# Fitting a nanobody to the recombination protein RecR

A tyrosine on a β-strand, with helices and loops nearby, is the landmark of this site on RecR, a bacterial protein involved in recombinational DNA repair. Every structure and outcome described here is a computational prediction, and none comes from an assay.

Target sequence: MRDLLDVKRDPATLCVVEAPVDVMAIEQSASFRGHYYVLMGHLSPIDGIGPEQLGLDALCERFDAGEINEVILATNPTVEGEATAYYISERARSAEITVSRIAHGVPLGGELEYTDANTLAHALSGRTVMRE

Starting nanobody: EVQLVESGGGLVQAGGSLRLSCAASGFTVSGEFFYWYRQAPGKEREWVAAIDDEGPRIYADSVKGRFTISRDNSKNTVYLQMNSLKPEDTAVYYCNVLLEIEPRDYQSYWGQGTQVTVSS

In silico complex, binder last:
Amino acid sequence: MRDLLDVKRDPATLCVVEAPVDVMAIEQSASFRGHYYVLMGHLSPIDGIGPEQLGLDALCERFDAGEINEVILATNPTVEGEATAYYISERARSAEITVSRIAHGVPLGGELEYTDANTLAHALSGRTVMRE
Amino acid sequence: EVQLVESGGGLVQAGGSLRLSCAASGFTVSGEFFYWYRQAPGKEREWVAAIDDEGPRIYADSVKGRFTISRDNSKNTVYLQMNSLKPEDTAVYYCNVLLEIEPRDYQSYWGQGTQVTVSS
Repeated sequence: MRDLLDVKRDPATLCVVEAPVDVMAIEQSASFRGHYYVLMGHLSPIDGIGPEQLGLDALCERFDAGEINEVILATNPTVEGEATAYYISERARSAEITVSRIAHGVPLGGELEYTDANTLAHALSGRTVMRE
Repeated sequence: EVQLVESGGGLVQAGGSLRLSCAASGFTVSGEFFYWYRQAPGKEREWVAAIDDEGPRIYADSVKGRFTISRDNSKNTVYLQMNSLKPEDTAVYYCNVLLEIEPRDYQSYWGQGTQVTVSS
């Protein structure tokens, strides 16, 4: 069954990525129907990149306003990406939002690297809710 | 209303060329992230080419050297020039844009696609 490519997206399901190129990999799977929150970076104490520089205060206000039902954390599998995912997960969980974690590739040397579309589709479908 | 309309597909013999157009409405193409994808019958959708603001054009290995993505801001249109076409390039080609609709809140939009058929 070929779904319409211009299907209306659910703004209450939010996938958090570090960069626009990461969206390309997820969109290739054609299985995600929510919105993207693109950080344009990650938490980095060495580079002086804190939550404010990533707009996380504004994101948390959206969490508190009850606009979001699920957050899918798709930052890269790096120390910085995991730290960023953890920070966001703590805030989302405090607002009783369902939080899930998946990981995907990072561009290398200006070329796109991406996880296979079938692997991404499985990760999105079988994503693990982050619980204590 | 954001819309992407692909055109320029058709039937072409191997070794031939086609130029696909993606006409955008409801936003300006300047500075936006555009992608071309394709999907052959019974196969997974695959990325083909990408263009962002001032960044480099990026291509899948299977089309490198044969395809060129470009942008004409005056016509609000993105193109895919396809040269040296092969039967394995046969697919529906889709234009895709990633738009920031609120600060850091992005939505991806797709066109309906245009069929490219390369006969041997």

Numbering runs sequentially along each chain, without an antibody scheme. The landmark is target Y37. The binder's CDR3 loop pairs backbone to backbone with its neighbours, target Y36 and V38, while CDR1 and the framework cover the target helix spanning P20 to Q28.

Each variant makes a few swaps in the binder and is compared with the parent sequence, the best design so far.

## Variant 1: R to N at position 104, Q to T at position 107

Relative to the parent sequence, this CDR3 variant is predicted to bind better. Binder R104 reaches target L54 and G55 and hydrogen bonds to the backbone of target L39, Q53 and L54. The shorter N104 gives these up, keeps the strand pairing and the contact with target Y37, and adds a hydrogen bond to the backbone of target V38. Binder T107 still rests on target H35 but loses glutamine's hydrogen bond there and its contact with target R9.

Shorter side chains may cost less to hold still, though neither swap can be credited alone. Both carry forward.

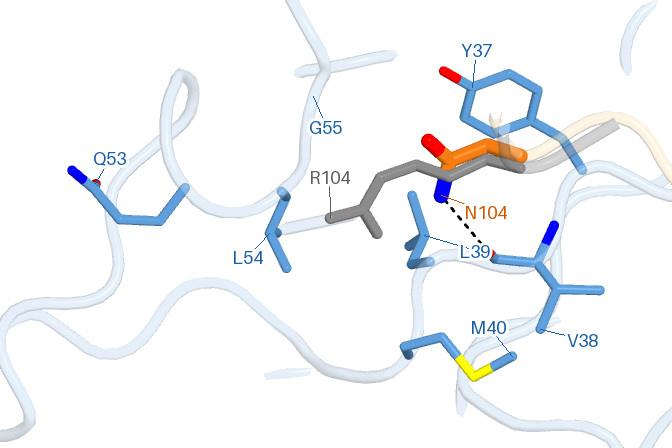
R to N at position 104, with the old side chain gray, the new one orange, and target residues including Y37, V38 and L54 blue. Dashes in these pictures mark polar contacts in a single prediction; the text goes by what most predictions agree on, which may be fewer bonds.

## Variant 2: F to A at position 33, L to F at position 98, N to W at position 104

The predicted interface is far worse than that of the parent sequence, which stays. No reliable placement emerges, so only the old contacts offer clues. Alanine removes a CDR1 ring that lies on target P20 and M40. In CDR3, binder F98 may crowd target P20 and V23, and W104 cannot reproduce asparagine's side-chain geometry beside target V38.

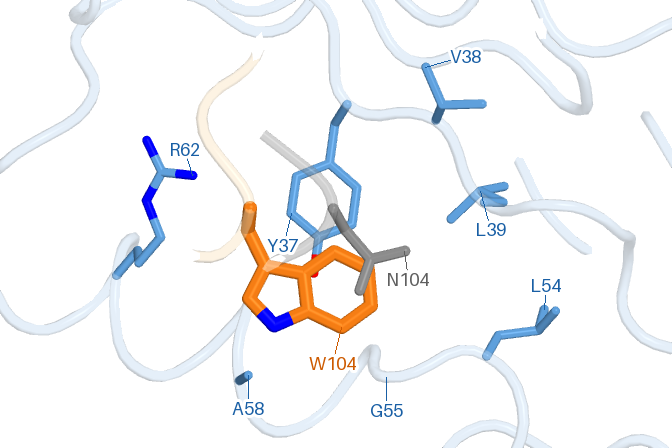
N to W at position 104, laid onto the parent's pose near target Y37, V38 and L54.

## Variant 3: F to T at position 33, I to F at position 101

This variant's affinity is estimated to be far lower than that of the parent sequence, and it is dropped. Its position on the target is uncertain. Threonine may be too small to cover target P20 and M40, while the CDR3 swap puts a bulkier group where isoleucine meets target H35.

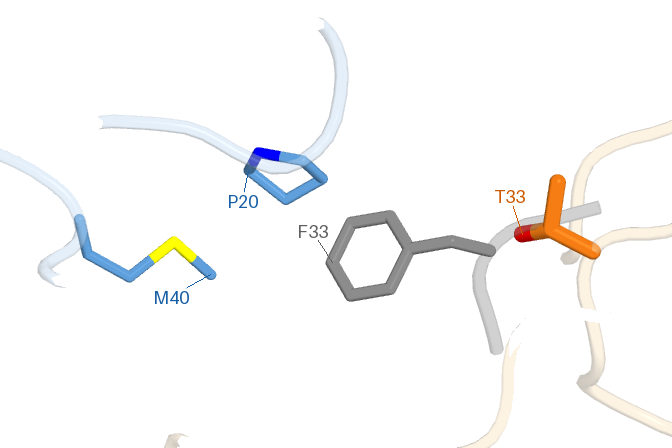
F to T at position 33, beside target P20 and M40.

## Variant 4: Y to W at position 35, L to I at position 98

These swaps are predicted to weaken binding greatly, so the parent sequence stands. In the parent, CDR1 residue Y35 lies against target M24 and hydrogen bonds to the backbone of target P20, while binder L98 touches target P20 and V23. A larger ring or earlier branching could spoil this fit to the helix, but there is no trustworthy complex to check.

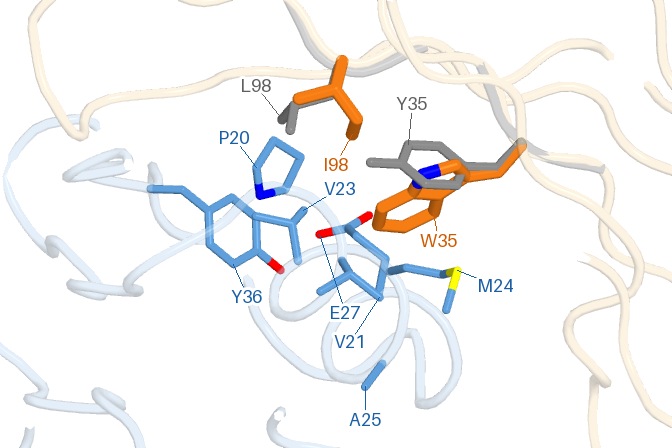
Y to W at position 35 and L to I at position 98, overlaid on the parent's pose near target P20, V23 and M24.

## Variant 5: Y to F at position 35, D to F at position 105

The modelled interface is far better than that of the parent sequence. In CDR3, D105 forms a hydrogen bond to target H35 and a salt bridge with target R62. F105 instead settles against target L14, Y37, L59 and R62, and binder E102 takes over the salt bridge. Binder F35 keeps its contact with target M24 but loses tyrosine's hydrogen bond.

The likely reading is that a ring suits this largely nonpolar patch better than a carboxylate, which is costly to strip of water. Both swaps carry forward.

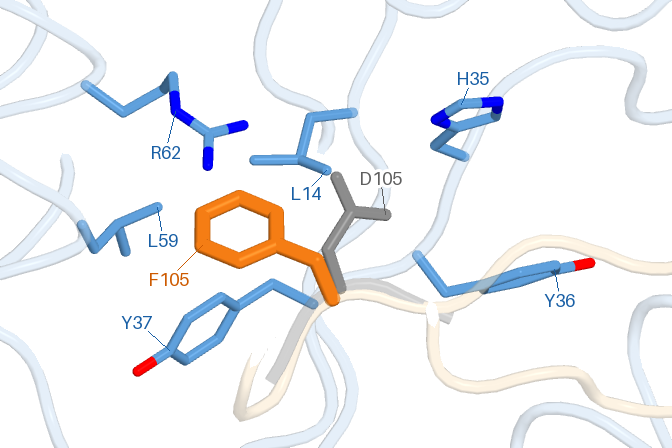
D to F at position 105, among target L14, Y37, L59 and R62.

## Variant 6: N to I at position 104, S to R at position 108

Estimated affinity falls far below that of the parent sequence, and neither CDR3 swap is kept. No dependable complex is found. Isoleucine cannot make asparagine's side-chain hydrogen bond to target V38. Binder S108 bonds to target E27 and, through its backbone, target R9, so arginine there may bring both crowding and charge repulsion.

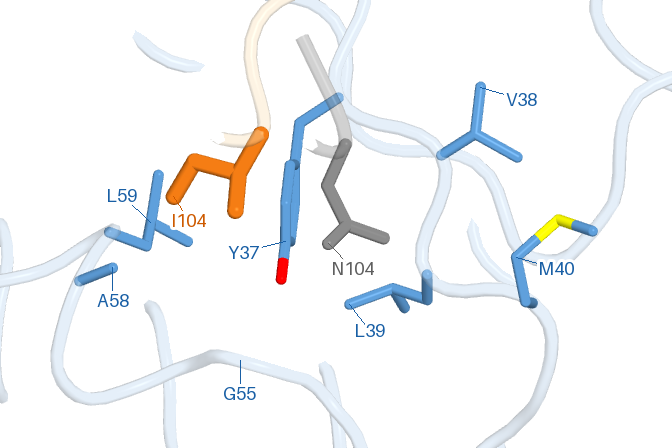
N to I at position 104, near target Y37, V38 and L39.

## Variant 7: F to Y at position 33, P to G at position 56, I to L at position 101

Relative to the parent sequence, this variant is expected to bind better. Binder Y33 covers target P20 and M40, where the parent's F33 reaches only P20. Position 56 in CDR2 has no stable contact before or after, and position 101 merely grazes target H35 either way.

The added contact may help, but F33 also reaches target M40 in an earlier parent, so the explanation is incomplete. All three swaps carry forward.

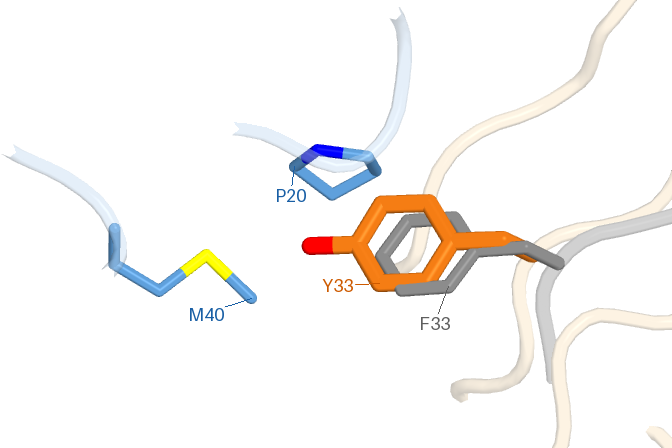
F to Y at position 33, beside target P20 and M40.

## Variant 8: L to T at position 101, Y to E at position 106

The computed interface is far worse than that of the parent sequence, and both CDR3 swaps are discarded. Binder E106 keeps the backbone pairing with target Y36 and still touches target V38, but loses target M40. Binder T101 loses a faint contact with target H35. Putting a charge where a ring covered nonpolar side chains seems the likelier cost.

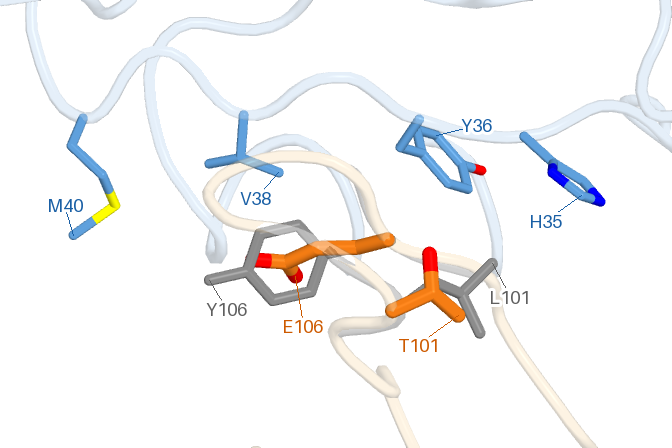
Y to E at position 106 and L to T at position 101, with target H35, Y36, V38 and M40.

## Variant 9: F to Y at position 35, R to T at position 57

This variant's affinity is estimated to be close to that of the parent sequence, which is retained. Either ring rests on target M24, and the restored hydroxyl does not regain its original hydrogen bond. Position 57 in CDR2 has no lasting contact with either side chain.

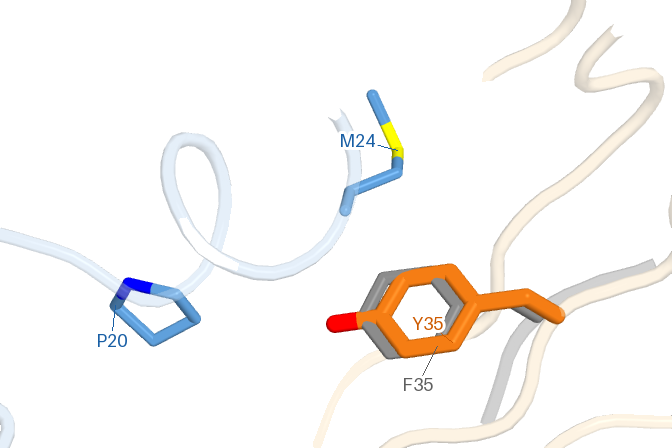
F to Y at position 35, beside target P20 and M24.

## Variant 10: Y to G at position 33, L to V at position 101, N to D at position 104

This combination is predicted to bind far worse than the parent sequence and is dropped. It cannot be placed with confidence. Glycine removes the ring over target P20 and M40. Aspartate resembles asparagine in shape but lacks its hydrogen bond donor, which may matter at the backbone of target V38. Valine alters only a marginal contact.

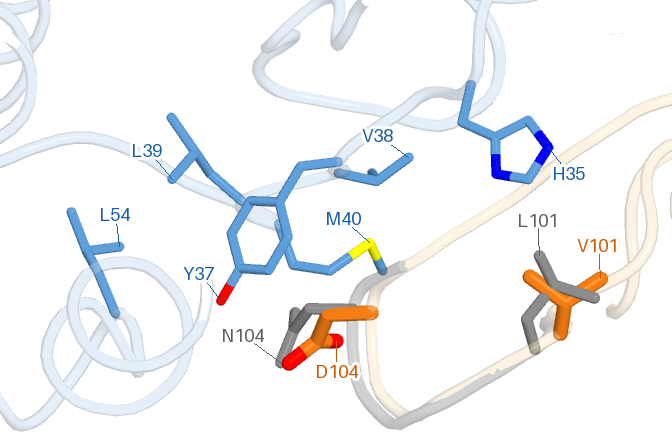
N to D at position 104 and L to V at position 101, near target H35, Y37 and V38.

## Variant 11: F to Y at position 35, E to Q at position 100

The predicted interface is about equal to that of the parent sequence, so nothing carries forward. Binder Y35 again meets target M24 as phenylalanine does. Position 100 in CDR3 holds no persistent contact, charged or neutral.

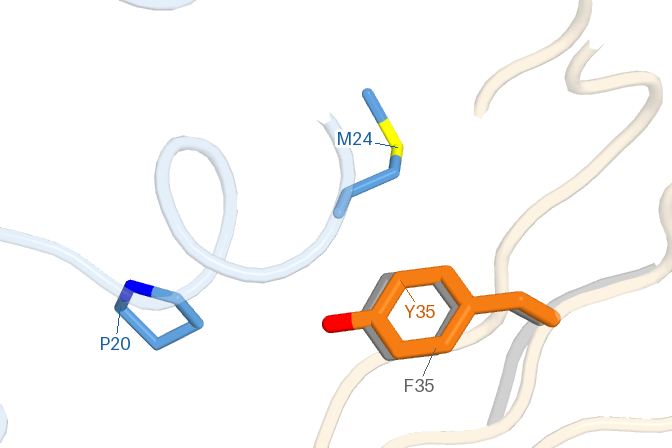
F to Y at position 35, with target P20 and M24.

## Variant 12: F to Y at position 35, I to N at position 58

Estimated affinity is close to that of the parent sequence, which stays. The ring's contact with target M24 persists, while the CDR2 swap loses a light touch on target V21. Binder E44 also comes near the like-charged target D116, with no evident net cost.

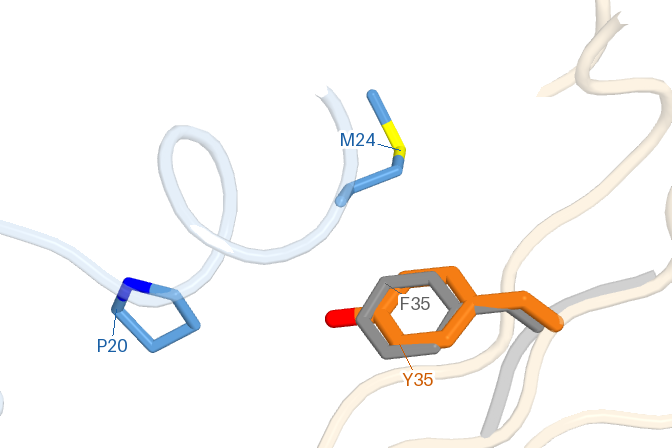
F to Y at position 35, next to target P20 and M24.

## Variant 13: N to Y at position 104, Y to I at position 106, T to D at position 107

Relative to the parent sequence, this variant is expected to bind far worse, and it is set aside. All three swaps fall in the CDR3 stretch that follows the target strand from H35 to V38. They may disturb that pairing, but without a credible placement the cause remains open.

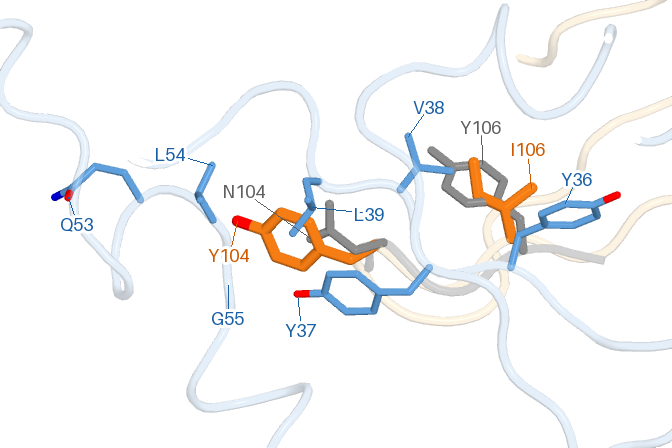
N to Y at position 104 and Y to I at position 106, along target Y36, Y37 and V38.

## Variant 14: L to P at position 98, F to Y at position 105, S to G at position 108

The modelled interface is far worse than that of the parent sequence, and no swap is kept. Binder P98 loses target P20. Binder Y105 gains a hydrogen bond to target H35 but leaves target Y37 and L59, and G108 only brushes target R9 and E27.

The whole binder also shifts, pulling its W47 off target M24 and Q28 and its Y106 off target M40. The damage appears to spread well beyond the swapped positions.

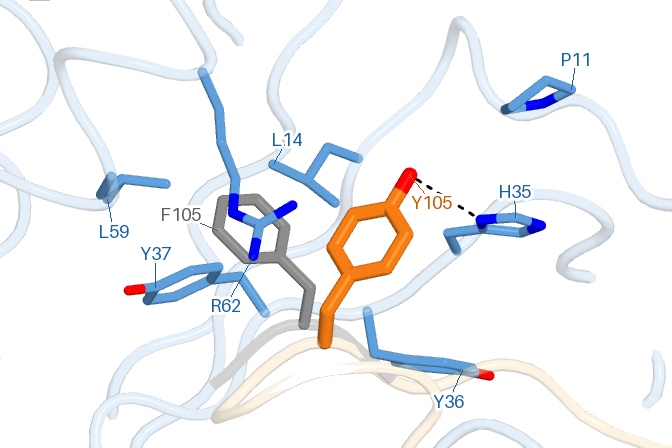
F to Y at position 105, among target L14, H35, Y37, L59 and R62.

## Variant 15: Y to F at position 106, S to W at position 108

Affinity is estimated to be far lower than that of the parent sequence, which remains in place. No convincing complex forms. The first swap removes only a hydroxyl, whereas the second replaces a small hydrogen bonding partner of target E27 with the largest side chain. Tryptophan is the stronger suspect, though it is not tested alone.

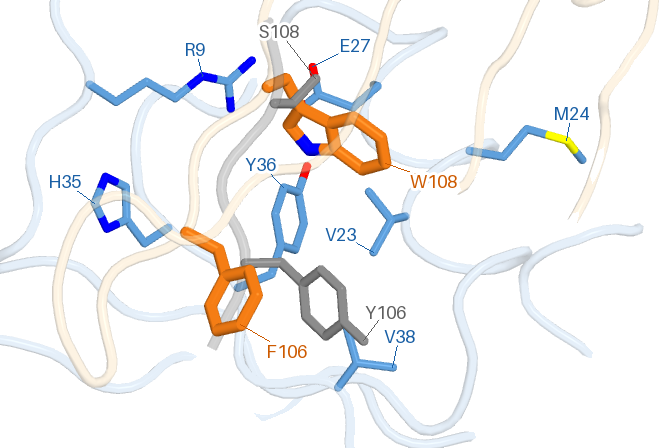
S to W at position 108 and Y to F at position 106, laid onto the parent's pose near target R9, E27 and Y36.

## Variant 16: Y to F at position 33, F to D at position 105

With these two reversions, the variant is predicted to bind far worse than the parent sequence and is dropped. Binder D105 recovers its polar bonds to target H35 and R62, but the ring's packing disappears, as does the salt bridge from binder E102. Binder F33 loses target M40. Read alongside variant 5 and the apparent indifference to F or Y at position 35, this points to F105 as a major contributor.

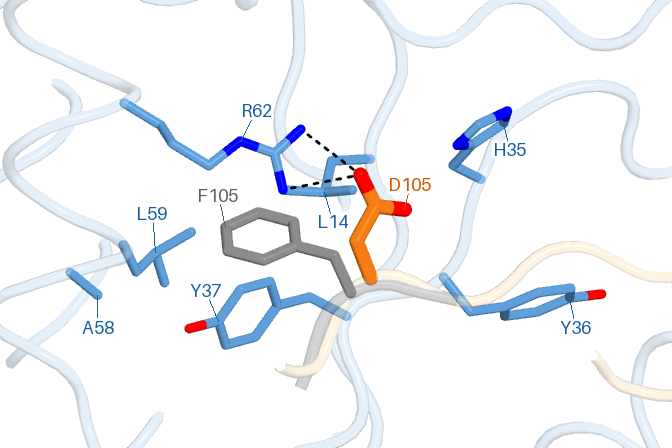
F to D at position 105, among target L14, H35, Y37 and R62.

## Variant 17: N to D at position 104, F to A at position 105

The computed interface is far worse than that of the parent sequence, which is kept. The binder has no well-defined placement. Plausibly, aspartate forfeits the side-chain bond to target V38 while alanine leaves target L14, Y37 and L59 uncovered.

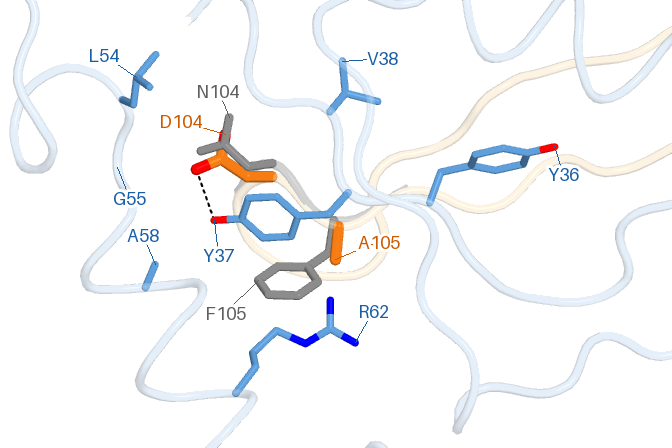
N to D at position 104 and F to A at position 105, near target Y37, V38 and R62.

## The final design and what RecR wants

The best design is variant 7, which includes the swaps from variants 1 and 5 and is predicted to bind far better than the start, with a confidently modelled interface.

Final sequence: EVQLVESGGGLVQAGGSLRLSCAASGFTVSGEYFFWYRQAPGKEREWVAAIDDEGGRIYADSVKGRFTISRDNSKNTVYLQMNSLKPEDTAVYYCNVLLELEPNFYTSYWGQGTQVTVSS

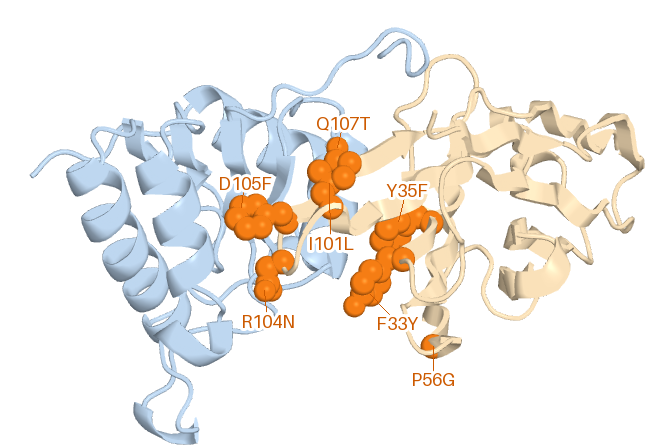
The final complex, with the target pale blue, the binder pale orange, and side chains that differ from the start as orange spheres.

The predictions favor a CDR3 that pairs with the target strand. They prefer a compact hydrogen bond donor, asparagine, at binder position 104, phenylalanine at 105 against target L14, Y37, L59 and R62, and tyrosine at 106 over target V38 and M40. Binder E102 supplies the salt bridge to target R62, and the small, polar S108 meets target E27.

Over the helix, they favor an aromatic ring at binder position 33, F or Y at 35, and leucine at 98. The binder's framework residues Y37, W47 and W110 also contact this helix but are never varied. Binder positions 57, 58 and 100 appear tolerant.

The predictions disfavor small residues at binder position 33, acidic ones from 104 to 106, and bulky ones at 108. Because every swap comes with others, these preferences are inferences, best supported where a pattern recurs, as it does for the rings at positions 33 and 105.